A nanobody against the ribosome maturation factor RimM

The nanobody covered a patch of strands and adjoining loops on RimM from Oscillibacter, where aromatic and aliphatic side chains lay alongside several acidic ones. Every structure and outcome described here came from computation, and none from experiment.

Target sequence: MKLEFVPAGRIVSVHGIRGELRVLPLEGEADFLTGFQTFYLEGKAVAAASCRVHKGMALLKLEGVEDRTAAESLRGKELLIRRADAGLAQGEYFDAELIGLDVYDGETGECVGELVRVDRYPASKVYTVRGVTEFLVPAVKDAFILGVDLENNRMDIRMWEGLAE

Starting nanobody: EVQLVESGGGLVQAGGSLRLSCAASGFTASRYIFTWYRQAPGKEREWVAAIASDGTTLYADSVKGRFTISRDNSKNTVYLQMNSLKPEDTAVYYCNVELYYSPTTMEDYWGQGTQVTVSS

Backbone model:
């Protein structure tokens, strides 16, 4: 489903004593987070004072979060971005927008389940589909991912022998 | 230990042919997908061709009709026959295998790549 606000990071810990947050990226790599001036935290806009990449995470300073006590209160919370601020090309989507899509066998037209998880492997993403059982689909466009239609909450995939038990 | 070793790259004139090999060893999974990927300087890695354990073959639009993927089960080797090569095919070519031990358990492995250079 197309989202107006997208979960882009999770606050996993506090860095230092001046309120800097260590943020795990939820979309792409940590450098994606460095491109935003505004985040949304529990529905409220919060300005980014600075953001830098460190060891696969973002070190983020939010305006108004000035000491360790304030920063610790945010641990575990998600940072959202507006989809419109991301500059996506037409036909691009976030992984969060794929969660909950109805998944169809592109050859037969049968519904085979619901997309429940996206995992990143070294070279490609892999989707977990939950039907009668769960199975993995390689997220390779035109090979195994035949179409994504966020407006109709639909993904079409190519089934192959290894997907069925 | 699973190992993939690519070979067969080199320099070739436009319109020429090359055959890449990916020698695989160290796995026993009966369900798998071999995929050739390529990466040109300054570009993202892209898939080229795939062959699955059920015999399914798939090709990216940019190579359909020119490239053929095949497998020799007796040698546990996957081939990419590349015909009518163009300068745009210049890249490092990588062999990848996804091994499916169950519908929800997968491991993937990569070779180190082989350079293909097509001169005009």

Numbering ran sequentially along each chain, following no antibody scheme. Each design was made by editing the best nanobody so far, called the reference, and was compared with it.

1. The first edit was threonine 104 to glutamate, which was predicted to hurt binding severely. In CDR3, the threonine had rested against target Glu134, and the variant could not be placed reliably on RimM. Repulsion between neighbouring carboxylates was a plausible cause, and the edit was dropped.

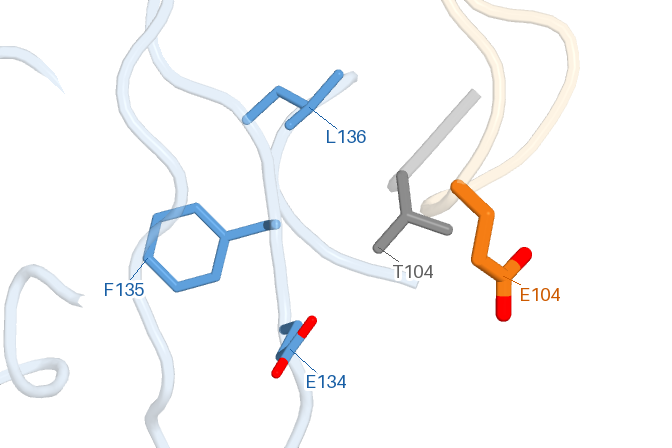
Threonine 104 (gray) to glutamate (orange), overlaid on the reference pose, with target Glu134, Phe135 and Leu136 in blue. Dashes in these pictures mark polar contacts in a single prediction; only those that persist from model to model count as bonds in the text.

2. For aspartate 54 to phenylalanine, leucine 58 to phenylalanine and threonine 105 to tyrosine, the predicted outcome was a loss of binding. In CDR2, Asp54 had hydrogen-bonded to the backbone of target Glu161, and Leu58 had lain against target Ala143, Phe144 and Arg158. In CDR3, Thr105 had only grazed target Leu136. No dependable pose emerged. The added rings may have been too bulky, but none could be blamed individually.

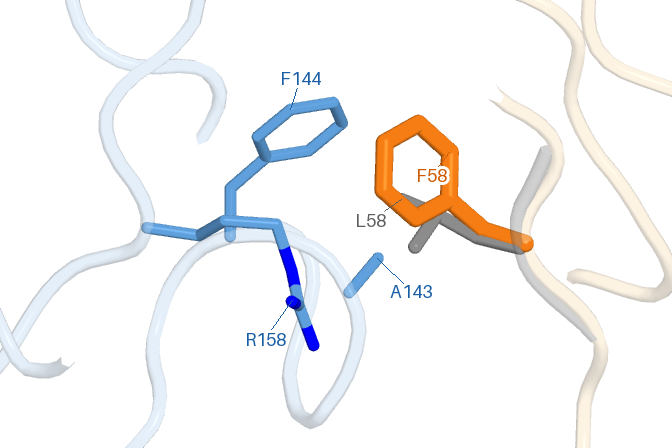
Leucine 58 to phenylalanine, overlaid on the reference pose beside target Ala143, Phe144 and Arg158.

3. A design carrying tyrosine 100 to tryptophan roughly matched the reference in predicted binding. The larger CDR3 ring kept its contact with target Trp160 and also reached Leu136 and Pro138, while binder Asp54 lost its hydrogen bond. Broader contact brought no evident benefit, and tyrosine stayed.

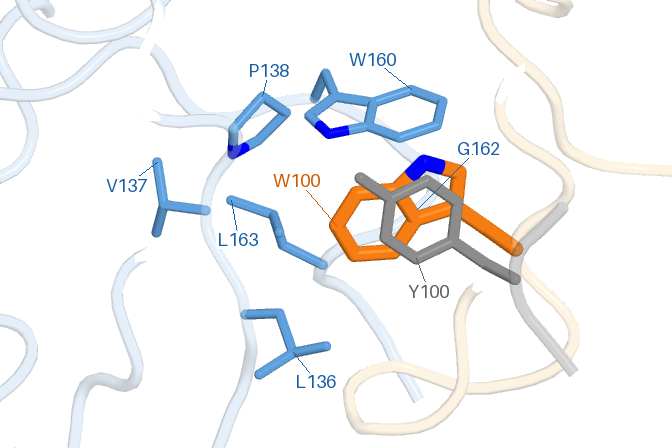
Tyrosine 100 to tryptophan, with target Leu136, Pro138 and Trp160.

4. When the edit of glutamate 98 to tyrosine went ahead, the reference was far outperformed in modelled binding. The CDR3 glutamate had lain against target Pro138, and tyrosine touched Phe144 as well. Elsewhere, binder Tyr37 met target Val140 and binder Ala50 and Leu58 met target Trp160, although binder Trp47 and Asp54 lost hydrogen bonds. A ring probably suited this nonpolar patch better than a carboxylate, which is costly to strip of water. This design became the reference.

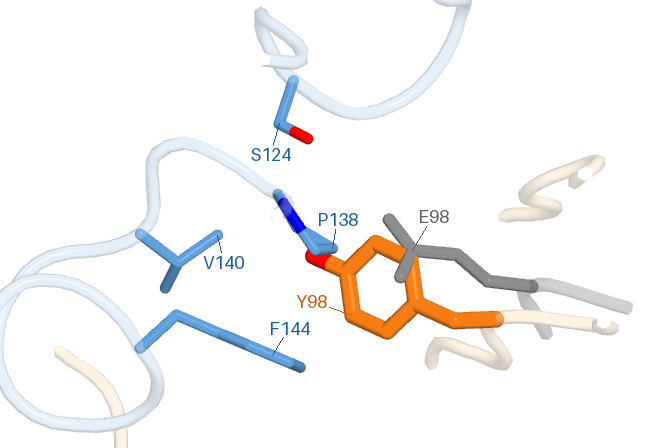
Glutamate 98 to tyrosine, with target Pro138, Val140 and Phe144.

5. With alanine 29 to valine, tyrosine 98 to methionine and aspartate 108 to glutamate, the target was expected to be held more weakly. Position 29, in CDR1, made no lasting contact in either form, and methionine still touched target Pro138 and Phe144. In CDR3, Asp108 had lain along target Tyr121, Pro122 and Ala123, bonding to the Ala123 backbone, whereas glutamate merely brushed that stretch. Losing the rigid ring at 98 may have mattered, but it was not tested separately here.

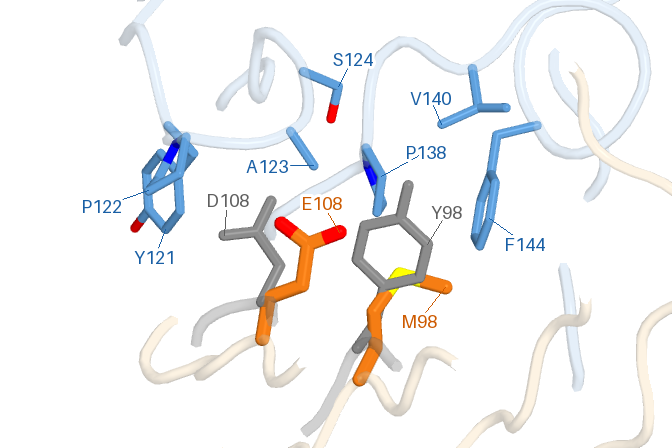
Aspartate 108 to glutamate and tyrosine 98 to methionine, with target Tyr121, Ala123, Pro138 and Phe144.

6. Next came isoleucine 33 to leucine, tyrosine 98 to tryptophan and threonine 104 to leucine, which together hurt predicted binding. Leu33, in CDR1, kept target Phe144 and Trp160, and Leu104 added target Leu136. Trp98 kept target Pro138 but traded Phe144 for Ala123 and Val126, while binder Ala50 and Leu58 parted from target Trp160. The bigger ring may have shifted the fit, though either leucine could have contributed.

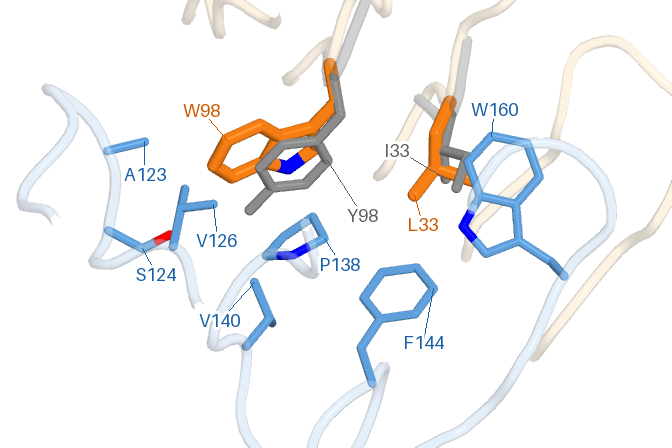
Tyrosine 98 to tryptophan and isoleucine 33 to leucine, with target Val126, Pro138, Phe144 and Trp160.

7. The computed result of alanine 52 to asparagine, tyrosine 98 to aspartate and proline 103 to methionine was a large loss of binding. Ala52, in CDR2, had touched target Trp160. Pro103, in CDR3, had met target Phe135, Ala164 and Glu165 and shared a backbone hydrogen bond with Leu136. The variant found no convincing pose. Returning an acid to the nonpolar patch was a likely contributor, given design 4.

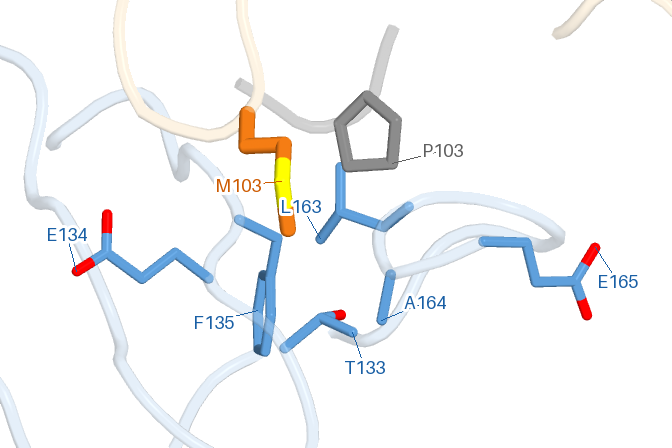
Proline 103 to methionine, overlaid on the reference pose near target Phe135, Ala164 and Glu165.

8. The nanobody bearing alanine 52 to valine outperformed the reference in predicted binding. Valine kept target Trp160 and reached Phe144, suggesting that its branched side chain filled spare room beside these rings. Binder Ile33 gained target Pro138, and binder Trp47 and Asp54 recovered their bonds to the target backbone, while binder Tyr37 and Ala50 lost contacts. Val52 was carried forward with Tyr98.

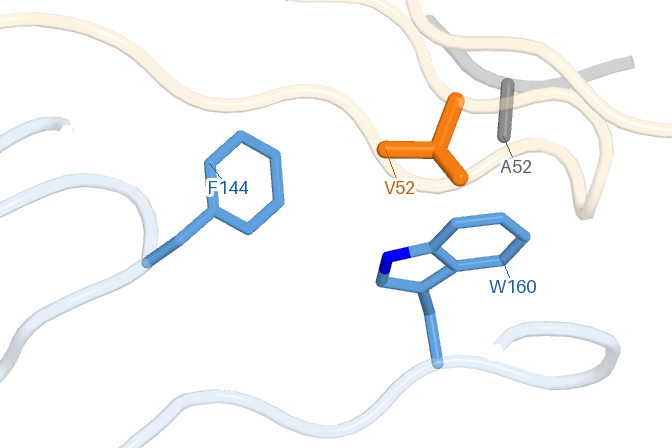
Alanine 52 to valine, with target Phe144 and Trp160.

9. When arginine 31 was changed to lysine, the reference was about matched in modelled binding. The CDR1 arginine had touched target Gly162. Lysine also reached target Trp160 and bonded to the backbones of Gly162 and Glu165. Such bonds may have done little more than replace bonds to water, and arginine was retained.

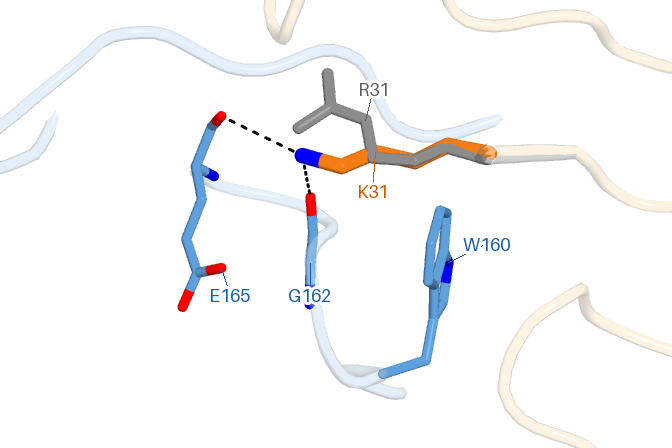
Arginine 31 to lysine, with target Trp160, Gly162 and Glu165.

10. With aspartate 108 to proline, RimM was predicted to be held about equally tightly. Proline gave up the hydrogen bond to target Ala123 and sat against Tyr121 and Ser124. Binder Tyr98 gained target Val126 and Val140, but binder Arg45 and Trp47 lost hydrogen bonds, and binder Asp54 came close to the like charge of target Glu161. Gains and losses apparently cancelled, and the reference stood.

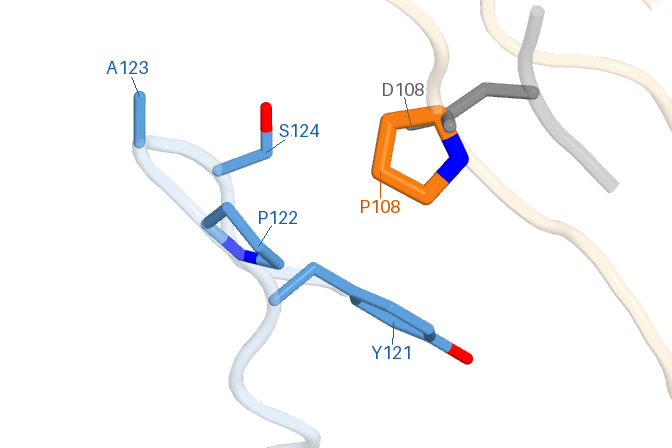
Aspartate 108 to proline, with target Tyr121, Ala123 and Ser124.

11. The next edit, proline 103 to alanine, left predicted binding essentially unchanged. Alanine lost target Glu165 but kept Phe135, Ala164 and the backbone bond to Leu136. The main chain thus seemed to matter more here than the ring. The edit was not kept.

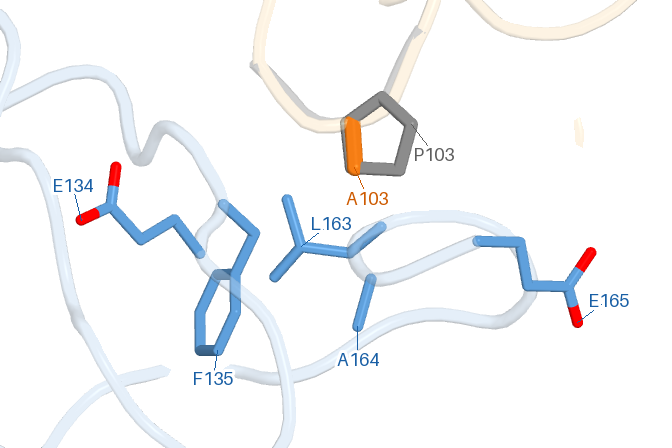
Proline 103 to alanine, with target Phe135, Ala164 and Glu165.

12. For arginine 31 to lysine, isoleucine 33 to threonine and aspartate 54 to asparagine, the outcome was a steep fall in predicted binding. The complex could not be modelled with confidence. Since Lys31 alone had been neutral and asparagine resembles aspartate in shape, suspicion fell on Thr33. This smaller, polar residue would poorly replace an isoleucine nestled against target Pro138, Phe144 and Trp160.

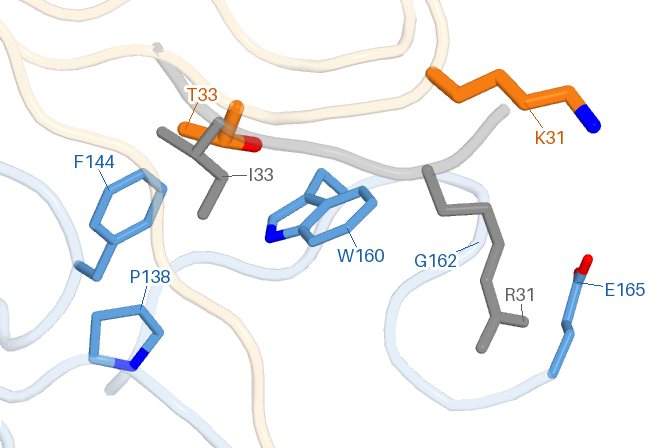
Isoleucine 33 to threonine and arginine 31 to lysine, overlaid on the reference pose with target Pro138, Phe144, Trp160 and Gly162.

13. A design carrying arginine 31 to histidine, serine 53 to phenylalanine and aspartate 108 to leucine came out about level with the reference in computed binding. His31 lost target Gly162, and Leu108 only skimmed target Ser124. In CDR2, Phe53 leaned on target Trp160, which serine had scarcely reached. The edits may have offset one another or each mattered little, and none was retained.

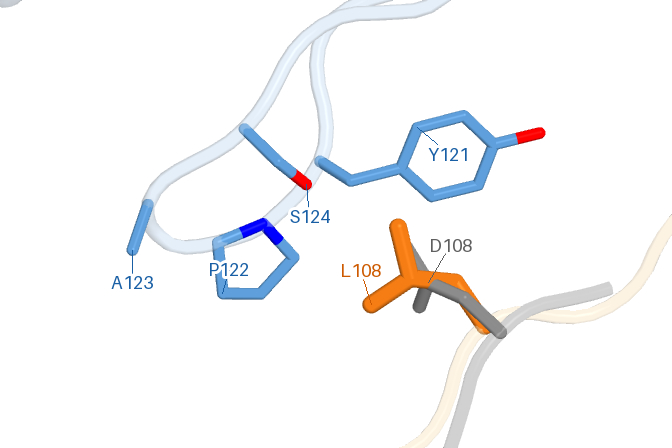
Aspartate 108 to leucine, with target Tyr121, Ala123 and Ser124.

14. When serine 53 was changed to leucine, the reference remained the better predicted binder. Leucine pressed against target Trp160, and binder Arg31 gained a salt bridge to target Glu165. However, binder Ile33 left target Pro138, and binder Trp47 and Asp54 lost hydrogen bonds. Design 13 had tolerated some of the same losses, so the contacts did not fully explain the decline.

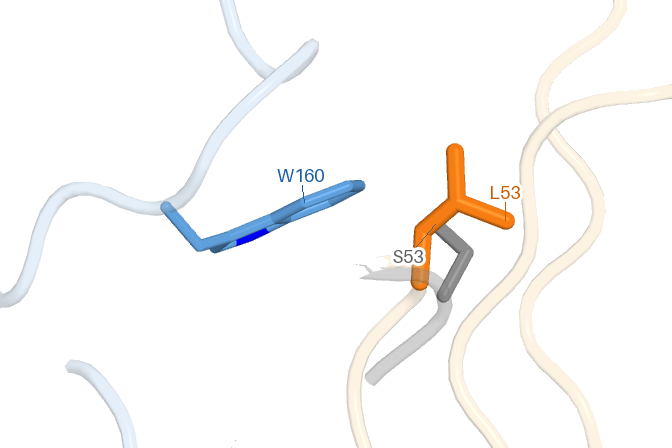
Serine 53 to leucine, with target Trp160.

15. With aspartate 54 to asparagine, threonine 105 to arginine and aspartate 108 to proline, the target was expected to be held more tightly. Asn54 kept the bond to the backbone of target Glu161, and Arg105, like threonine, hardly touched target Leu136. Pro108 again met target Tyr121 and Ser124, while binder Tyr98 gained target Val126 and Val140. Proline alone had been neutral but had left two acids close together, so the uncharged amide may have relieved that repulsion. Arginine may also have complemented the acidic surface. Credit could not be divided, and all three edits entered the reference.

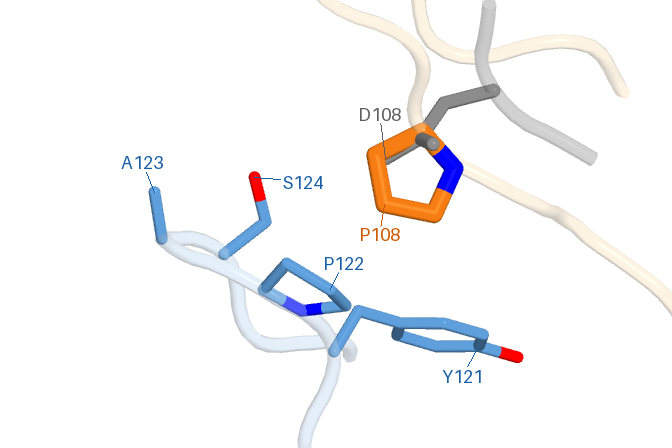
Aspartate 108 to proline, beside target Tyr121, Pro122, Ala123 and Ser124.

16. Tyrosine 100 to tryptophan was tried on this reference and made no appreciable difference to predicted binding. Tyrosine's hydrogen bond to the backbone of target Leu136 gave way to contact with Pro138 and Trp160. The trade appeared even, and tyrosine stayed.

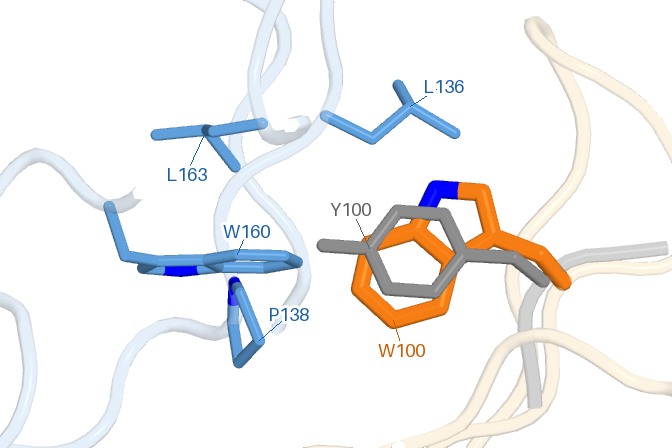
Tyrosine 100 to tryptophan, beside target Leu136, Pro138, Trp160 and Leu163.

17. The outcome of tyrosine 98 to leucine was a loss of predicted binding. Tyrosine had spanned target Val126, Pro138 and Val140, whereas leucine reached only Pro138. Nonpolar character alone seemed insufficient without the ring's reach and shape.

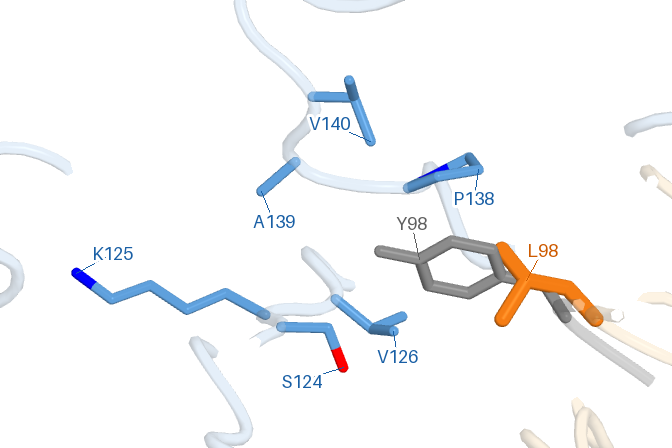
Tyrosine 98 to leucine, with target Val126, Pro138 and Val140.

The best nanobody overall was design 15, which carried Val52, Asn54, Tyr98, Arg105 and Pro108. Its interface was modelled with confidence, and it was predicted to bind far better than the starting design.

Final nanobody: EVQLVESGGGLVQAGGSLRLSCAASGFTASRYIFTWYRQAPGKEREWVAAIVSNGTTLYADSVKGRFTISRDNSKNTVYLQMNSLKPEDTAVYYCNVYLYYSPTRMEPYWGQGTQVTVSS

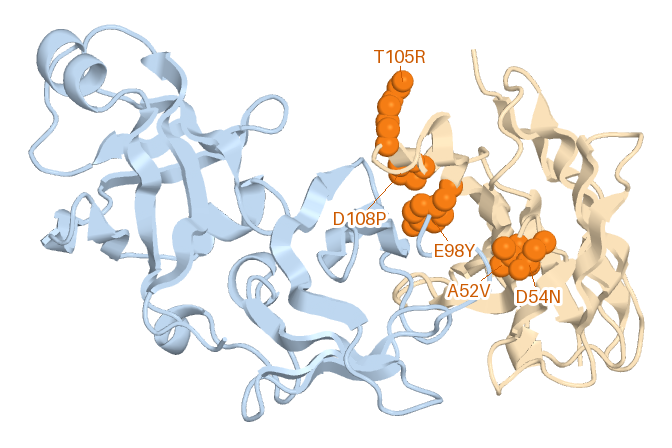
The final complex, with RimM in pale blue, the nanobody in pale orange and the side chains that differ from the start as orange spheres.

The predictions favored closely fitted cover of the nonpolar patch formed by target Val126, Pro138, Val140, Phe144 and Trp160. Binder Tyr98 and Val52 had the clearest support, each having helped as a single edit, and binder Ile33, Tyr37, Trp47, Leu58 and Met106 completed the cover. A neutral hydrogen-bonding residue at binder position 54, arginine at 105 and proline at 108 were favored as a set. Binder positions 31, 100 and 103 tolerated lysine, tryptophan and alanine, respectively, without gain.

The predictions disfavored glutamate at binder positions 98 and 104 and leucine at 53 and 98. Less certainly, because the edits came in groups, they argued against the other replacements tried at 98, a small polar residue at 33 and aromatic rings at 54, 58 and 105 together. Matching shape and charge appeared to count for more than simply adding contacts.